The target was the H/ACA RNA-protein complex protein Gar1 from unclassified Theionarchaea.

Target sequence: MREIGEVVSQFNRFLICRSDRKANNYLGETVYSADGKVVGKVVDVFGPVKAPYLKILKKNGEDVKALYLKQKPRGTHHHPNKRYIKVA

Starting minibinder sequence: PISVEELKNLLMNVVRNEDAEIYESPKGSFLIDFPNDAIHVFFDGERVGVIPLIVKDERLVERIMREIYEALQ

The predicted pose of the binder on its target:
């Protein structure tokens, strides 16, 4: 798994996470805790391109300090490939 | 209900004398980015939510949040 950001705030059912330049690619992705449990889904990306924030809608109420993506198998395309859209 | 463009203009006015930048997301949410503080402003249905993300200068953040709420009245 790859760390995509550190949680900096939370409110209601949302976590706010500082992320990296690839943050727009994370929109719509499921995010995990360090132990591999589902935390929620990225529902918004905002802020400066170099240091964006992610907004996560939590599926579970557990508090976490960092968020991760699972690494994808080689040859699988996420989101950017408009001709081979995965069933949503 | 206030539009995304109206909210953007409201926020620009609130921080007009501040050392701040405003970023808008494609979802119509905003970040007010101060040198050491940050505030997230977003739509919660028809209402506007205002949440501090990073607070180093508590008085600054509280004042800006109050001004946003007052401008939304």
């Amino acid at each position: 798994m790859r760390e995509i950001g550190e949680v900096v705030s939370q409110f209601n059912r949302f976590l706010i996470c500082r992320s990296d330049r690839k943050a727009n690619n994370y929109l719509g992705e499921t995010v995990y805790s360090a132990d591999g449990k589902v935390v929620g889904k990225v529902v918004d990306v905002f802020g400066p391109v170099k240091a964006p924030y992610l907004k996560i809608l939590k599926k579970n109420g557990e508090d976490v300090k960092a968020l991760y993506l699972k690494q994808k198998p080689r040859g699988t395309h996420h989101h950017p490939n408009k001709r081979y859209i995965k069933v949503a | 209900p206030i539009s995304v463009e109206e909210l953007k203009n409201l926020l620009m006015n609130v921080v007009r004398n501040e050392d701040a930048e405003i970023y808008e997301s494609p979802k119509g949410s905003f970040l007010i980015d101060f040198p050491n503080d940050a505030i997230h402003v977003f739509f919660d249905g028809e209402r506007v939510g205002v949440i501090p993300l990073i607070v180093k200068d508590e008085r600054l953040v509280e004042r800006i949040m109050r001004e946003i709420y007052e401008a939304l009245q």

Every structure and outcome described here was predicted by computer, and none was measured.

The first variant, F42A, was predicted to be deleterious. Binder Phe42, on strand 3, had rested against target Phe11, and with alanine there the complex could not be modelled reliably. A methyl group probably could not replace the contact between two aromatic rings. The starting design remained the running best.

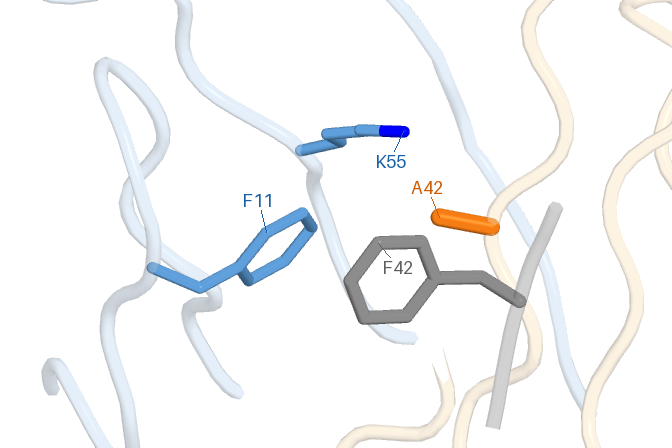
F42A beside target Phe11 and Lys55, with the old side chain gray, the new one orange and target residues blue. Throughout, dashed lines are the polar contacts of just the one model drawn; the text goes by what most predictions agree on, which may be fewer bonds.

Predicted affinity rose with P26M, H40Y and I51A together. Binder His40 had touched target Phe46 and hydrogen-bonded to Lys55. Tyrosine kept both interactions, packed against target Phe11 and Lys55, and added a hydrogen bond to Asp44. Binder Ala51 still met target Phe11, while binder Met26 found no lasting partner, although its neighbour Lys27 gained contact with target Leu27. Tyrosine's longer reach offered a plausible explanation, but no swap was tested alone. All three were carried forward.

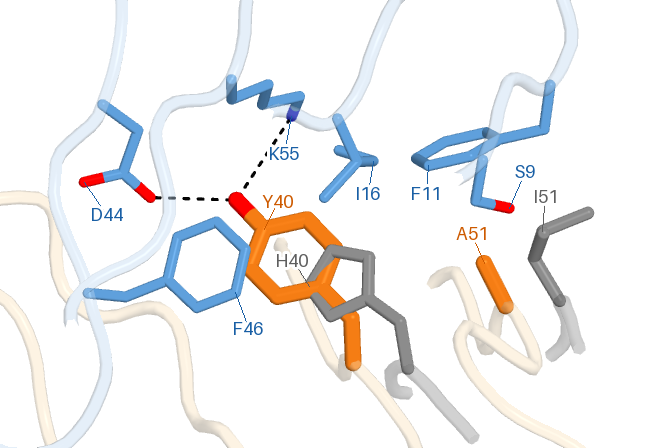
H40Y and I51A with target Phe11, Asp44, Phe46 and Lys55.

Y23L was predicted to destabilize the complex severely. On binder strand 1, Tyr23 had lain against Gly47 and Pro48 of a target loop, and leucine left no trustworthy binding arrangement. Glycine and proline offer a shallow surface that probably suited a flat ring better than a branched side chain. The swap was dropped.

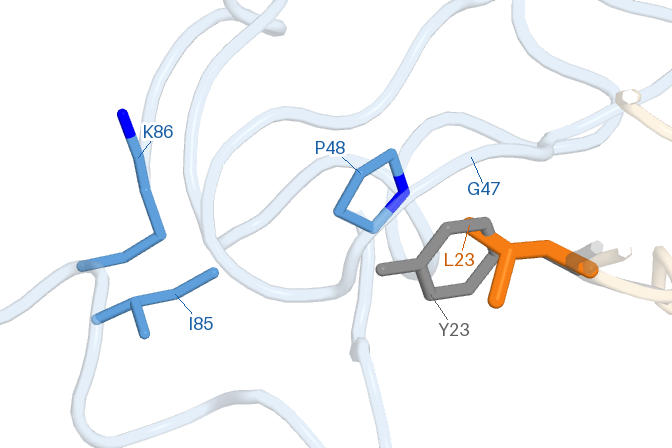
Y23L near target Gly47, Pro48, Ile85 and Lys86.

With E24V, predicted affinity fell, so glutamate stayed. Neither side chain at this strand 1 position made a persistent target contact, though binder Lys27 lost touch with target Leu27. The contacts did not clearly explain the result.

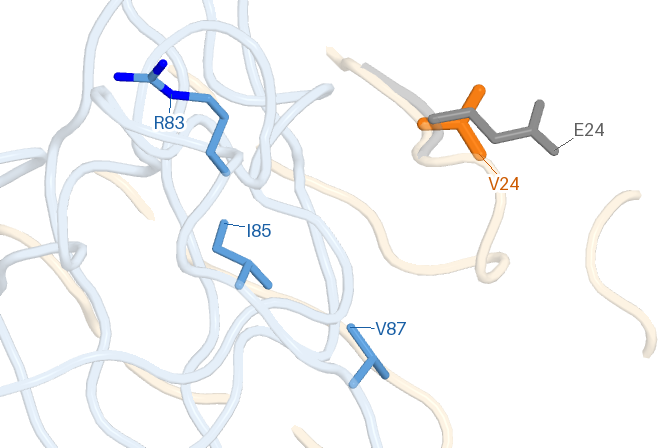
E24V with target Arg83, Ile85 and Val87.

I54E was predicted to be beneficial. Ile54, on binder strand 4, had only grazed target Arg18 and Tyr53. Glutamate formed a salt bridge with the arginine and a hydrogen bond with the tyrosine, apparently satisfying polar groups that a hydrocarbon could not. This variant became the running best.

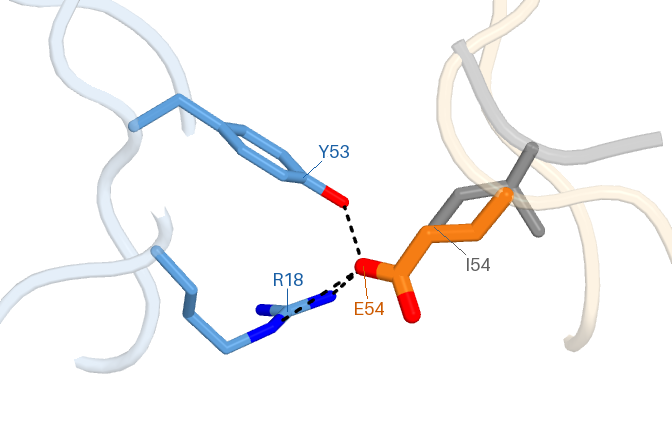
I54E beside target Arg18 and Tyr53.

At the same position, E54M made predicted affinity fall sharply and was discarded. Methionine held neither target Arg18 nor Tyr53, and binder Tyr40 also lost its hydrogen bond to target Lys55. Since both isoleucine and methionine fared worse than glutamate, the carboxylate seemed to matter more than bulk.

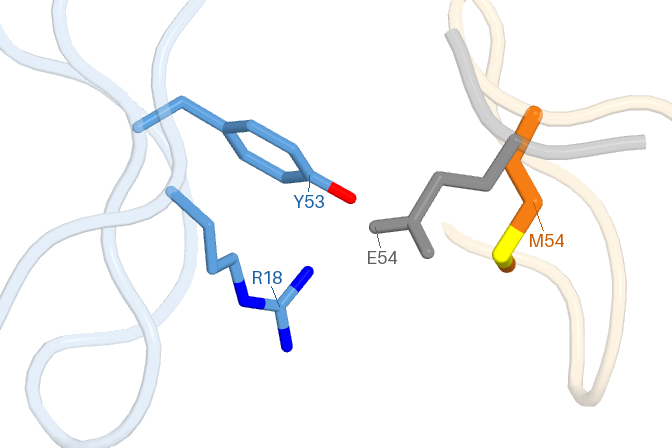
E54M beside target Arg18 and Tyr53.

Y23L, tried again with Glu54 now in the binder, was predicted to be strongly deleterious. Removing the ring that lay on target Gly47 and Pro48 again left the binder's placement uncertain. The salt bridge gained elsewhere evidently could not compensate, and tyrosine was retained.

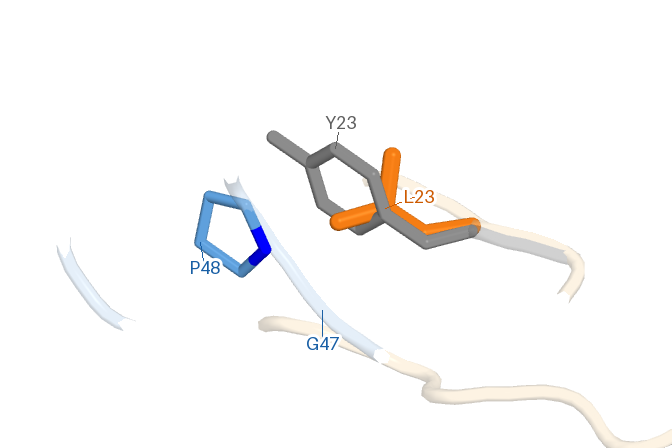
Y23L overlaid on the earlier design's pose, with target Gly47 and Pro48.

Y23S was predicted to destabilize the complex and was not kept. Serine lost the contact with target Gly47 and Pro48, and the binder shifted. Binder Lys27 and Ser29 let go of target Asp44, and binder Ser25 left target Phe46. Instead, binder Met26, Ser29 and Phe42 met target Asp44, Lys55 and Phe14, respectively. This rearrangement may explain why serine cost less than leucine, though neither matched tyrosine.

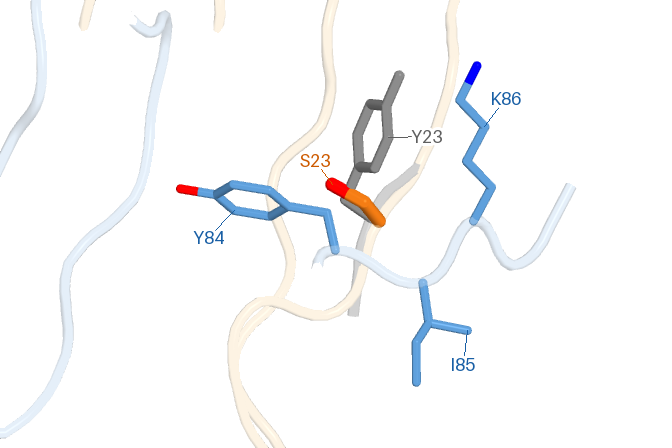
Y23S with the old binder overlaid on the new pose, near target Tyr84, Ile85 and Lys86.

A51L was predicted to stabilize the complex. Leucine, on binder strand 4, touched target Phe11 as alanine had, but the pose moved. Binder Tyr40 gave up its contact with that ring, while in binder helix 1, Lys8 reached target Tyr84 and Met12 reached target Tyr84 and Lys86. The larger hydrophobic side chain may have fitted Phe11 better, although the gain could also have come from the new helix contacts. Leu51 joined the running best.

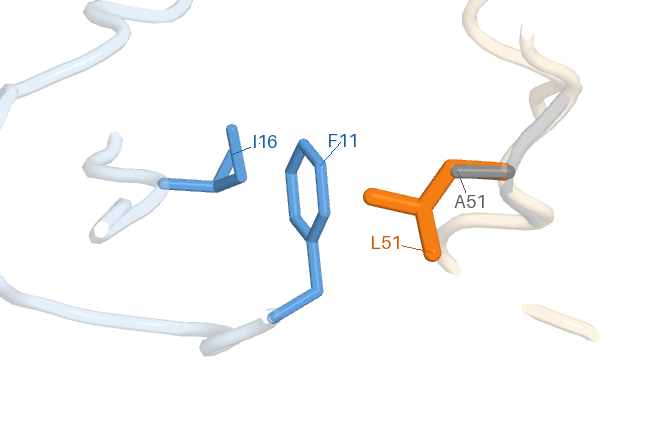
A51L with the old binder overlaid on the new pose, beside target Phe11 and Ile16.

Predicted affinity fell steeply when I22E, S25Y and Y40N were combined, and no dependable pose emerged. Binder Ile22 had packed against target Tyr84 and paired with its backbone. Binder Ser25 and Tyr40 had both engaged target Asp44 and Phe46, with Tyr40 also holding target Lys55. Added charge at 22, crowding at 25 or lost reach at 40 could each have contributed. None of the swaps was kept.

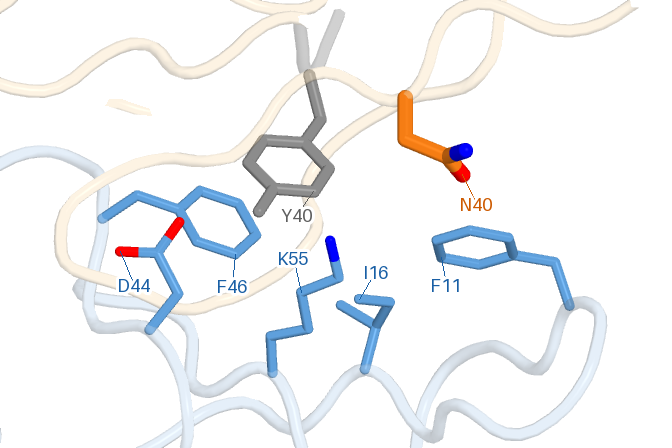
Y40N overlaid on the earlier design's pose, with target Phe11, Asp44, Phe46 and Lys55.

The variant carrying S25R, F42S and L51G was predicted to be highly deleterious and was set aside. It could not be placed on the target with confidence. Two swaps removed the binder side chains covering target Phe11, and the third put a long arginine where serine had fitted against target Asp44 and Phe46. Lost packing and crowding were both plausible causes, but could not be separated.

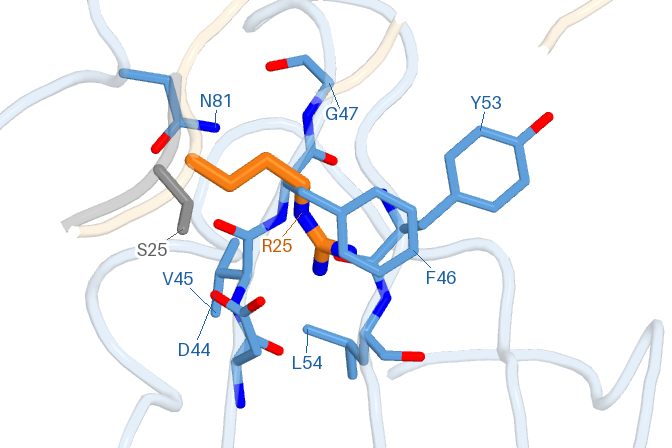
S25R overlaid on the earlier design's pose, with target Asp44, Val45, Phe46 and Tyr53.

Together, E24Q, M26E and E54R were predicted to destabilize the complex. The binder slid, and its residue 24 traded a backbone hydrogen bond with target Lys82 for one with Ile85. Binder residue 26 left target His78 and His79 for a salt bridge and backbone pairing with Arg83, while helix 1 moved from target Tyr84 and Lys86 to Val87 and Ala88. Binder Arg54 put a positive charge near target Arg18, where a salt bridge had been. Repulsion was a reasonable suspect, though it was not isolated. The running best was unchanged.

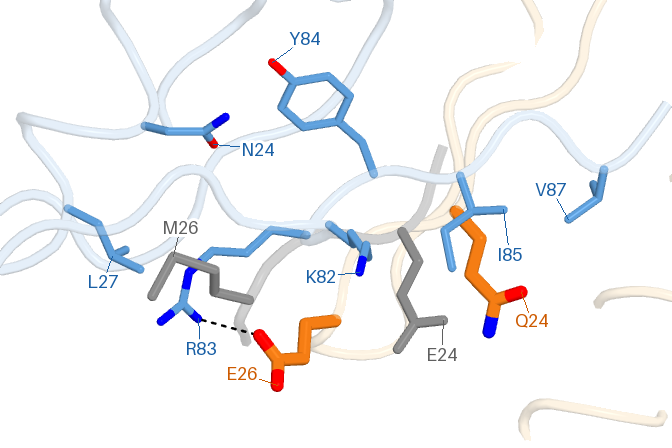
E24Q and M26E with target Lys82, Arg83, Tyr84 and Ile85.

L53E brought a large fall in predicted affinity and was rejected. Leu53, on binder strand 4, had nestled among target Ile16, Phe46 and Tyr53, and glutamate yielded no convincing complex. Burying a charge in that hydrophobic patch was probably costly, even though the same side chain had been favored just one position along.

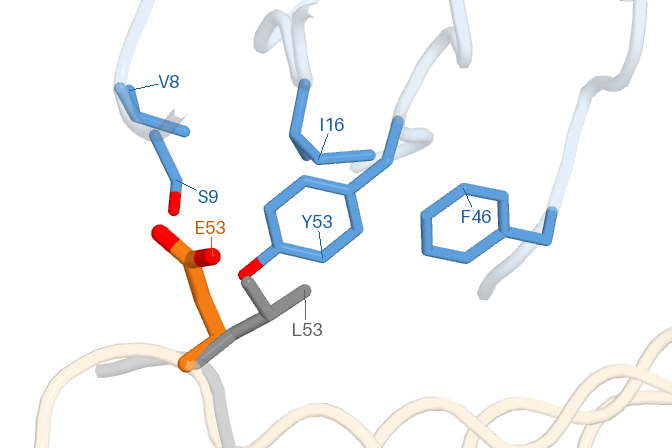
L53E overlaid on the earlier design's pose, with target Ile16, Phe46 and Tyr53.

I22N was predicted to destabilize the complex greatly, so isoleucine stayed. The binder adopted a different pose, in which Asn22 kept neither the packing nor the backbone hydrogen bond with target Tyr84. Asparagine has the same backbone groups, which suggested that isoleucine's hydrophobic, strand-favoring side chain had helped hold them in position.

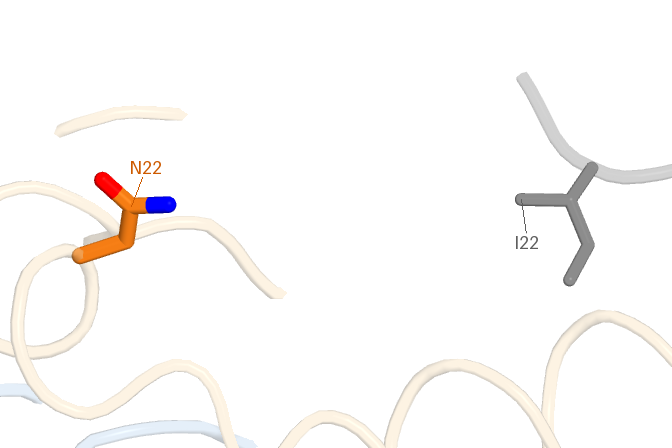
I22N with the old binder overlaid on the new pose and no target residue near enough to draw.

Combining V15D, E18W and F42W was predicted to be severely deleterious and gave no well-defined pose. Binder Val15 and Glu18 had made backbone hydrogen bonds to target Lys86, and binder Phe42 had touched target Phe11. Aspartate may have disturbed helix 1, or either tryptophan may have been too bulky. All three swaps were dropped.

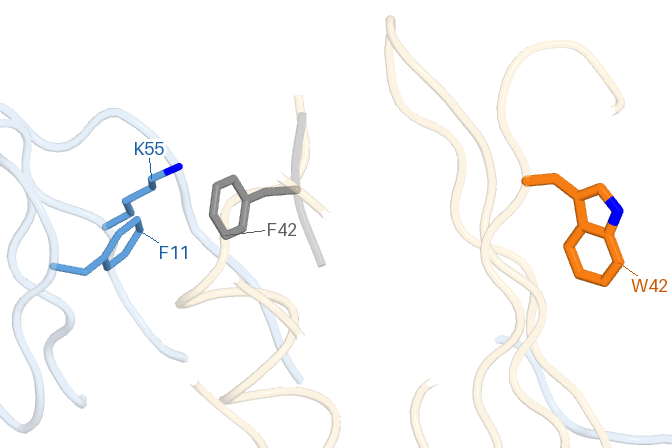
F42W overlaid on the earlier design's pose, with target Phe11 and Lys55.

With V15L, Y23K and S25D, predicted affinity fell far below that of the running best, which was retained. No reliable pose remained. Binder Val15 had bonded to target Lys86 through the backbone, and binder Tyr23 had by now added packing and a hydrogen bond with target Arg83 to its loop contacts. Lysine near target Arg83 and aspartate near target Asp44, the partner of binder Ser25, could both have been repelled, but neither effect was tested separately.

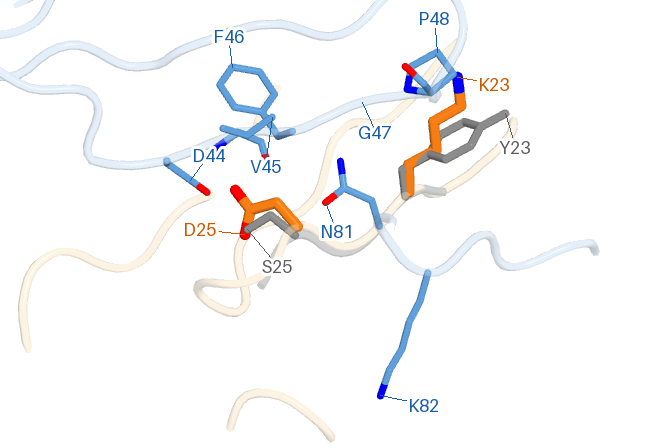
S25D and Y23K overlaid on the earlier design's pose, with target Asp44, Phe46, Gly47 and Pro48.

The best design overall came from the A51L variant and differed from the start by P26M, H40Y, I51L and I54E. Its interface was modelled with confidence, and its predicted affinity was far above the starting design's.

Final sequence: PISVEELKNLLMNVVRNEDAEIYESMKGSFLIDFPNDAIYVFFDGERVGVLPLEVKDERLVERIMREIYEALQ

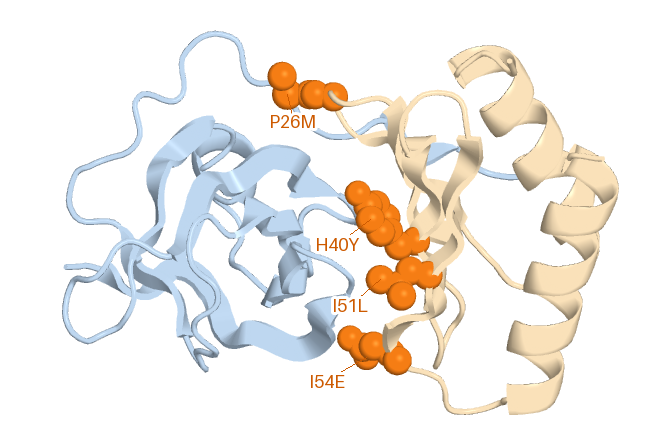
The final complex, with the target pale blue, the binder pale orange and side chains that differ from the start as orange spheres.

The predictions favored a binder that covered the target's hydrophobic strand surface, with Leu31 and Leu53 against target Phe46 and Tyr53, and Phe42 and Leu51 against target Phe11. They also favored tyrosine at binder position 23 for the target's Gly47 and Pro48, and a hydrophobic strand residue, Ile22, alongside target Tyr84. Among polar contacts, the clearest preference was for glutamate at 54, facing target Arg18 and Tyr53. A small serine at 25 and a tyrosine at 40 supplied hydrogen bonds to target Asp44, with the tyrosine also reaching Lys55, although these positions were changed only in combinations.

The predictions argued against removing the rings at binder positions 23 and 42, and against a polar side chain at 22, valine at 24, a negative charge at 53 or a hydrophobic residue at 54. Less certainly, they disfavored bulk at 25 and like charges beside target Arg18, Asp44 or Arg83.